# A minibinder against a dinitrogenase iron-molybdenum cofactor biosynthesis domain

The target is a dinitrogenase iron-molybdenum cofactor biosynthesis domain-containing protein from the Bacteroidota/Chlorobiota group.

Target sequence: MKIFIPSSGDSIESPIDSRFGRCRYYIIYDIILDNYEIYRNPFAGMENAAGSSLALTIINKKIESVILTNIGRKTFDILTEKNVKIYKAVPGSSVKDAITNCLMGNLIQVSQYAQSDTVFQPHNLN

Starting binder: MSKEEMKSILFRGQVKIARAESVSQEKKKKAIAKLNEAIKSIRKLDKKEYKKIEERAKKIKKEFPEVKEIIREVIREIGEVIASQ

In silico complex, binder last:
């Protein structure tokens, strides 16, 4: 089972990047192997479709879960249509802390796009 | 390279603490945080830094005996990395 986390830096100790599709890096944690790999996000500089392109990458890599702080409606729909689980982390959390909190069951799994959440704004396009 | 290996060793130990059975959520959070503090201070991979990690680990094991075997294994693996330099 693999977990995807957007990262603002190239370390597991970096804060989660609040920009899902335009994150600078991302980390894939493998629960079975108990290891992680760090990647640069090739879509971070795209004018359009950064979020959907990264979501398709997640789907193509068969990643089952993501941890994030913010996500747009379109990207949320792509991930949930393919049964990717979405966990919401505390803003400012490190990637490492988000993973351990997720494994402890301390993160809320988001099953619906919520308008009342200030980080999920429906008029803010992806 | 060796710093990244130590970070990986410590992270795997923190994951084992997070998944431990029969340990309260409060104790898990505290033990993980203290291990994080111990590693955050690493400047060099040498015997001096290893002694500092060992001393911090002794305090963590005393405060959280439920996870002392996990902590012992982390320290052993870090020692192996330092010895391999």
């Amino acid at each position: 089972m693999k977990i995807f986390i957007p990262s603002s830096g190239d370390s597991i100790e970096s804060p989660i990047d609040s920009r899902f599709g335009r994150c600078r890096y991302y980390i894939i944690y493998d629960i079975i192997l108990d290891n992680y790999e760090i990647y640069r996000n090739p879509f971070a500089g795209m004018e359009n479709a950064a979020g959907s392109s990264l979501a398709l990458t997640i789907i193509n890599k068969k990643i089952e879960s993501v941890i994030l702080t913010n996500i747009g409606r379109k990207t949320f729909d792509i991930l949930t249509e393919k049964n990717v689980k979405i966990y919401k982390a505390v803003p400012g959390s490190s990637v490492k802390d988000a993973i351990t909190n997720c494994l402890m069951g301390n993160l809320i799994q988001v099953s619906q796009y919520a308008q009342s959440d200030t980080v999920f704004q429906p008029h803010n396009l992806n | 390279m060796s710093k990244e290996e130590m970070k990986s060793i410590l992270f795997r130990g923190q994951v084992k603490i997070a998944r431990a059975e029969s340990v309260s959520q409060e104790k898990k959070k505290k033990a993980i945080a203290k291990l994080n503090e111990a590693i955050k201070s690493i400047r060099k991979l040498d015997k001096k830094e290893y002694k500092k990690i060992e001393e911090r680990a002794k305090k963590i094991k005393k405060e959280f005996p439920e996870v002392k075997e996990i902590i012992r294994e982390v320290i052993r693996e870090i020692g192996e990395v330092i010895a391999s330099q």

Every structure and effect described here is a computational prediction, and none has been measured.

## The faces of helices 1 and 2

Round 1 introduces S8F, V15Y and A18H into helix 1 of the starting design, the initial reference, and the modelled interface deteriorates. In the reference, binder Ser8 grazes target Tyr36, Val15 rests on target Tyr29 and Leu103, and Ala18 fits against target Thr100 and Met104. The variant cannot be placed reliably, perhaps because its rings crowd sites that suit smaller side chains.

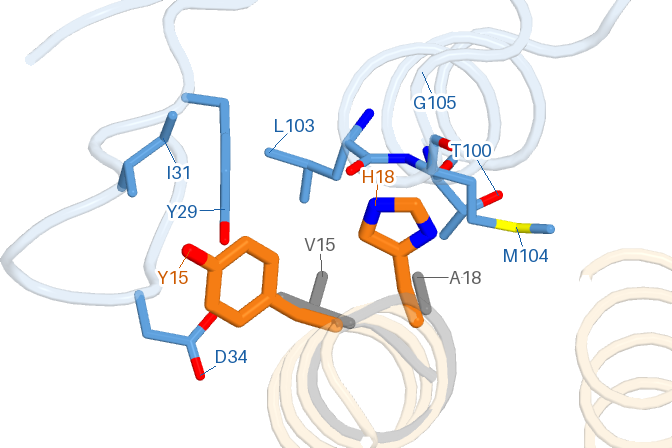
V15Y and A18H, overlaid on the reference pose near target Tyr29, Thr100, Leu103 and Met104, with old side chains gray, new ones orange and target residues blue. Throughout, dashed lines are the polar contacts of just the one model drawn; some don't hold up in repeat predictions, and the text doesn't count them.

F11D and Q14F, in round 2, are predicted to impair binding. Binder Phe11 lies among target Ile12, Tyr29, Tyr36, Lys96 and Ile99, while Gln14 only brushes target Lys96 and Thr100. No dependable complex emerges for the variant. Burying a charged aspartate in this largely nonpolar site is a likely cost.

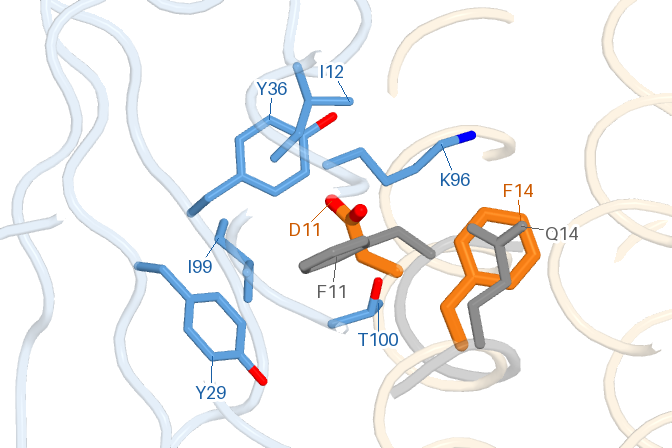
F11D and Q14F, overlaid on the reference pose among target Ile12, Tyr29, Tyr36, Lys96, Ile99 and Thr100.

With I32V and I78V in round 3, the modelled interface deteriorates. Binder Ile32, on helix 2, skims target Thr100 and Met104; Ile78, on helix 4, has no steady target partner. The variant's placement is uncertain, and these sparse contacts do not explain why.

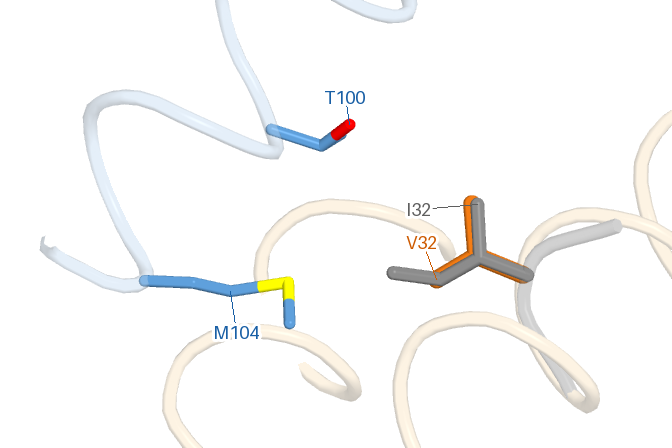
I32V, overlaid on the reference pose beside target Thr100 and Met104.

Round 4 pairs F11L with Q14V and is predicted to impair binding. Leucine keeps binder position 11 hydrophobic, yet the complex is again poorly defined. The site between target Tyr29, Tyr36 and Ile99 may need a broad aromatic ring, although both replacements of Phe11 come with a change at Gln14.

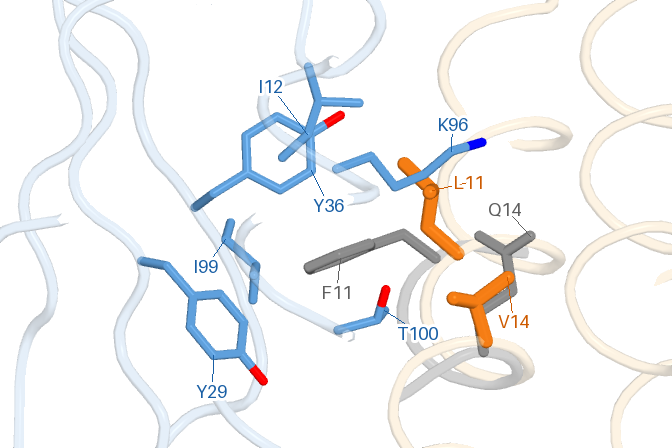
F11L and Q14V, overlaid on the reference pose among target Ile12, Tyr29, Tyr36, Lys96, Ile99 and Thr100.

R19Y and I32Y follow in round 5, and the modelled interface deteriorates. Binder Arg19, on helix 1, lies against target Leu103, and Ile32 borders target Thr100 and Met104. Rigid rings may fit these positions poorly, but the variant's pose is too uncertain to tell.

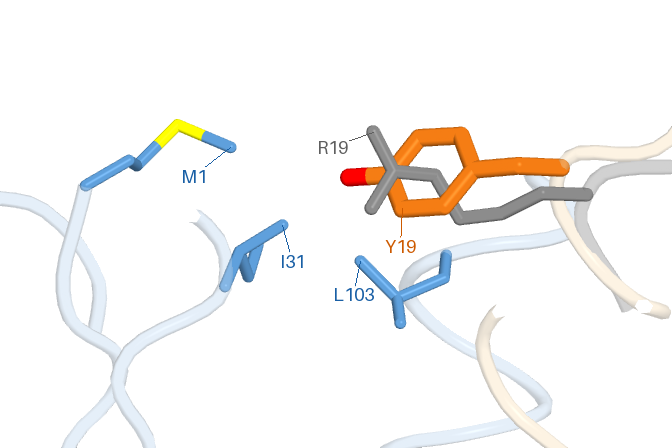
R19Y near target Met1, Ile31 and Leu103.

## The supporting helices and the interface rim

Round 6 makes the single substitution I71M on helix 4, and the modelled interface improves greatly. Neither side chain steadily touches the target. Elsewhere, binder Lys7 gains a salt bridge to target Glu13, Arg19 reaches target Ile31, and Asn36 adds a hydrogen bond to target Asp97. The flexible, unbranched methionine may let the helices settle differently against the target. This variant becomes the reference.

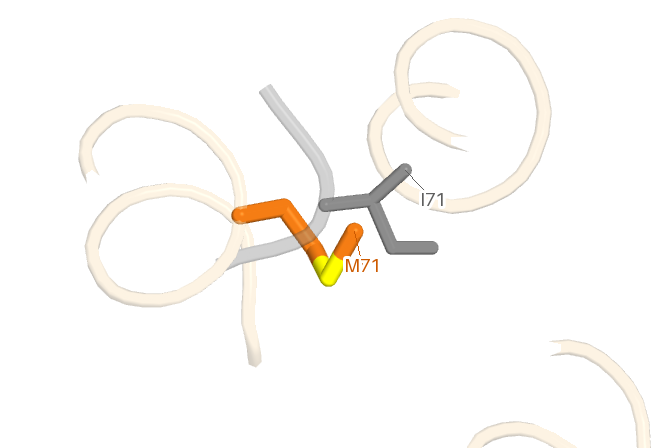
I71M, with no target residue close enough to be drawn.

K29R, on helix 2 in round 7, is predicted to impair binding severely. Binder Lys29 leans on target Met104, whereas the arginine variant finds no reliable pose. Since the charge is conserved, the broader guanidinium group may be responsible.

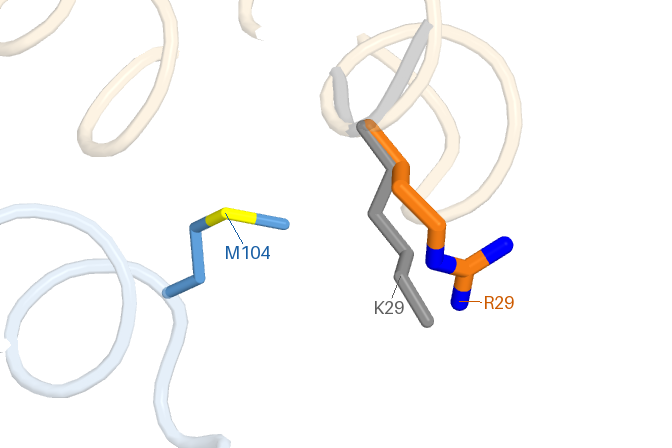
K29R, overlaid on the reference pose beside target Met104.

Round 8 combines I32L, N36H and I39H along helix 2, and the modelled interface deteriorates sharply. In the reference, binder Asn36 hydrogen-bonds to target Lys96 and Asp97, Ile39 lies against that same lysine, and Ile32 makes only glancing contact. The histidines may disturb the fit around target Lys96, though the variant's contacts cannot be read with confidence.

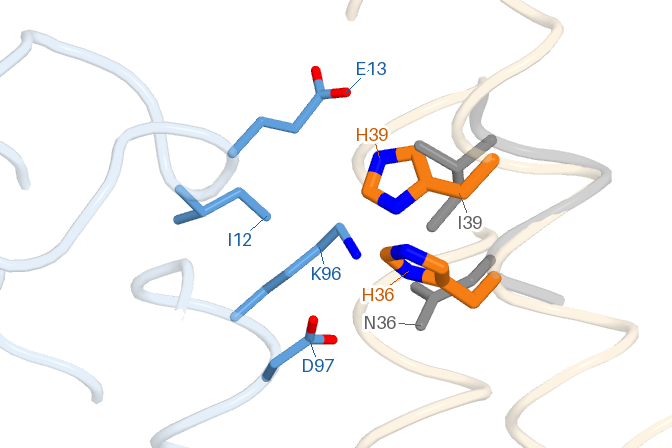
N36H and I39H, overlaid on the reference pose near target Ile12, Glu13, Lys96 and Asp97.

In round 9, K7G, R12M and I39T are together predicted to impair binding. Helix 1 loses its salt bridges from Lys7 to target Glu13 and from Arg12 to target Asp34. Binder Met12 instead spreads over target Tyr29, Asp34 and Asn35, while Thr39 scarcely reaches target Glu13 and Lys96. Other contacts shift too: binder Phe11 leaves target Tyr29, and Gln14 gains a hydrogen bond to target Thr100. The new interactions apparently fail to repay the lost charge pairing and packing.

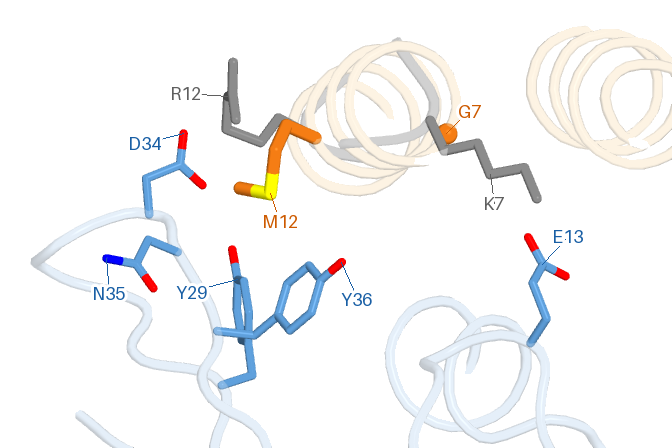
R12M and K7G near target Glu13, Tyr29, Asp34, Asn35 and Tyr36.

A18P is the substitution in round 10, and the modelled interface deteriorates markedly. Binder Ala18 sits against target Thr100 and Met104; with proline, no trustworthy arrangement appears. Proline lacks the backbone amide hydrogen used in helical hydrogen bonding and probably distorts helix 1.

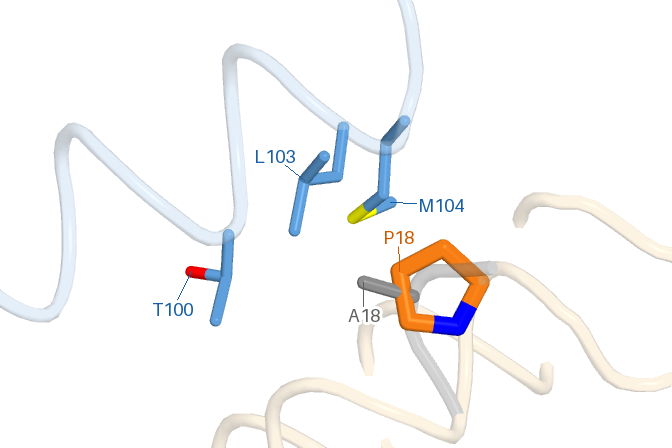
A18P, overlaid on the reference pose near target Thr100, Leu103 and Met104.

Round 11 brings K44S on helix 2 and I53V on helix 3, a pair predicted to improve binding. Neither position holds a steady target contact before or after, and binder Lys29 loses its contact with target Met104, so the contacts leave the gain unexplained. Both substitutions join I71M in the reference.

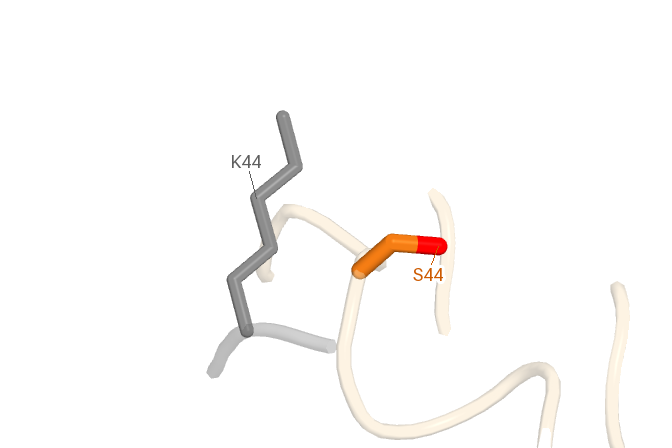
K44S, with the earlier binder overlaid on the new pose and no target residue close enough to be drawn.

With K27I, N36S and E77K in round 12, the modelled interface improves substantially. On binder helix 2, position 27 remains without a steady partner, and Ser36 keeps the hydrogen bond to target Lys96 while giving up the one to Asp97. Binder Lys77, on helix 4, now brushes target Asp34, where a positive charge plausibly suits better than glutamate.

Binder Ser8 also settles against target Tyr36, and Arg12 gains packing with target Tyr29 while losing its salt bridge to Asp34. No substitution can be credited alone, and all three pass into the reference.

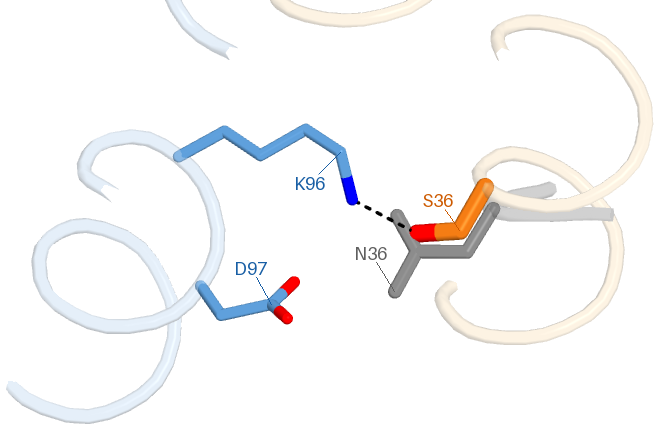
N36S beside target Lys96 and Asp97.

## Contacts around target Tyr36, Glu13 and Met104

S8T, in round 13, is predicted to impair binding strongly. Binder Thr8 retains serine's packing against target Tyr36 and adds a hydrogen bond to it. Meanwhile, binder Arg12 leaves target Tyr29 and hydrogen-bonds to target Asn35. The branched threonine may shift helix 1 unfavorably; added hydrogen bonds do not guarantee a better interface.

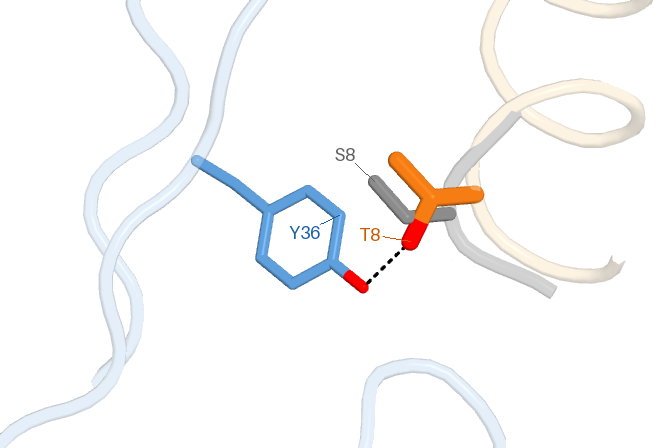
S8T beside target Tyr36.

Round 14 makes K7H, and the modelled interface deteriorates steeply. Binder Lys7 forms a salt bridge with target Glu13, while the variant has no well-defined pose. Histidine, shorter and mostly neutral at physiological pH, is probably a poor partner for that carboxylate.

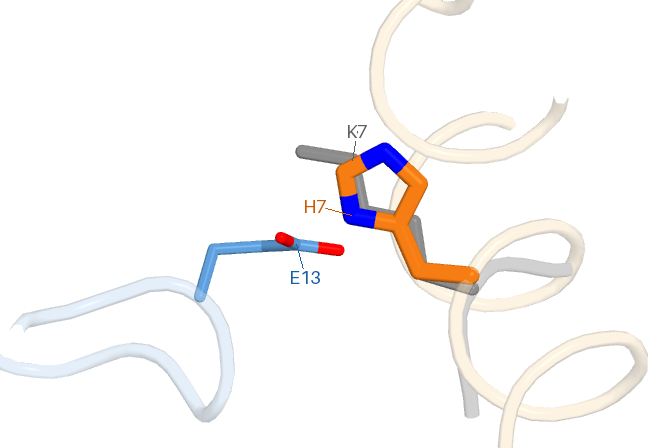
K7H beside target Glu13.

For K7L and S36E in round 15, the prediction is greatly impaired binding. Binder Leu7 touches target Ile12 and Glu13 but cannot form the salt bridge. Binder Glu36 turns serine's hydrogen bond to target Lys96 into an ion pair, yet sits close to the like-charged Asp97. That repulsion and the loss at position 7 seem to outweigh the gains, which include a salt bridge from binder Lys77 to target Asp34.

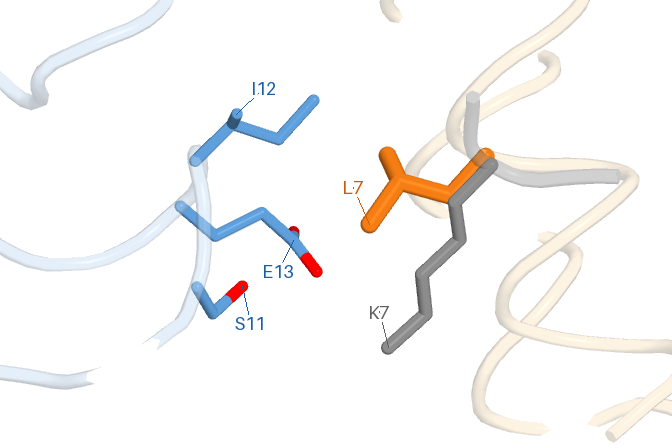
K7L near target Ser11, Ile12 and Glu13.

Round 16 applies A18P to the current reference, and the modelled interface deteriorates severely. Binder Pro18 contacts target Leu103 and Met104, where alanine meets Thr100 and Met104. Binder Ile32 gains packing against target Met104, but Gln25 loses it, and Arg19 leaves target Leu103. This rearrangement is consistent with a distorted helix 1.

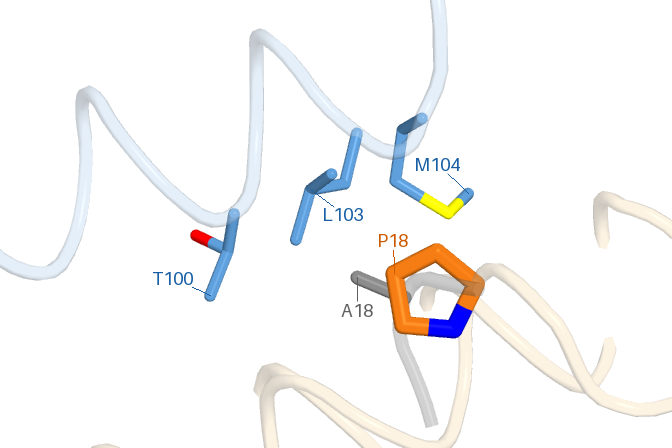
A18P near target Thr100, Leu103 and Met104.

In round 17, I39L on helix 2 is predicted to impair binding heavily. Both isomers lie against target Glu13 and Lys96, so the contacts do not account for the loss. The position of the side-chain branch may matter to the fit.

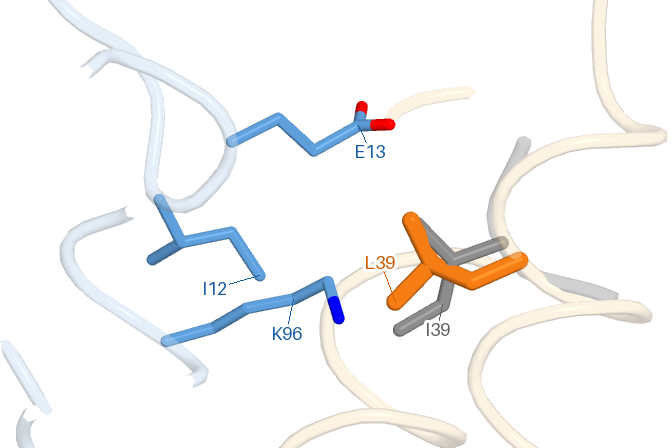
I39L near target Ile12, Glu13 and Lys96.

## The interface as a whole

The best design is the reference from round 12. It carries K27I, N36S, K44S, I53V, I71M and E77K, and its confidently modelled interface improves greatly on the start.

Final binder: MSKEEMKSILFRGQVKIARAESVSQEIKKKAIAKLSEAIKSIRSLDKKEYKKVEERAKKIKKEFPEVKEIMREVIRKIGEVIASQ

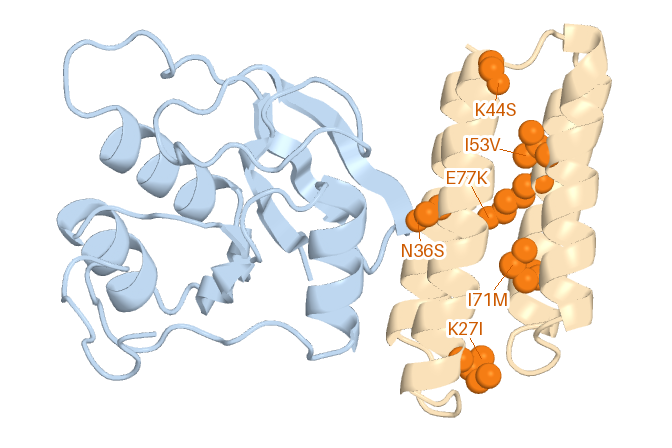
The final complex, with the target pale blue, the binder pale orange and side chains that differ from the start as orange spheres.

The predictions favor a nonpolar center on binder helix 1: aromatic Phe11 among target Ile12, Tyr29, Tyr36, Lys96 and Ile99, compact Val15 against target Tyr29 and Leu103, and small Ala18 against target Thr100 and Met104. Beside it they favor a small serine at position 8, facing target Tyr36, and a positive Lys7 opposite target Glu13. In the best design, binder Arg12 hydrogen-bonds to the backbone of target Asp34, Lys16 pairs with its carboxylate, and Arg19 covers target Ile31 and Leu103.

On helix 2, the favored arrangement has Gln25 and Lys28 against target Met104, a small, neutral Ser36 bonded to target Lys96, and β-branched Ile39 against target Glu13 and Lys96. Away from the contact surface, methionine is preferred to isoleucine at binder position 71.

The predictions disfavor proline at position 18 and loss of the charge at 7. With less certainty, because the substitutions come in combinations, they also disfavor replacing Phe11, putting rings at the small positions, and placing an acid beside target Asp97. Even conservative changes such as S8T, K29R and I39L carry large predicted costs.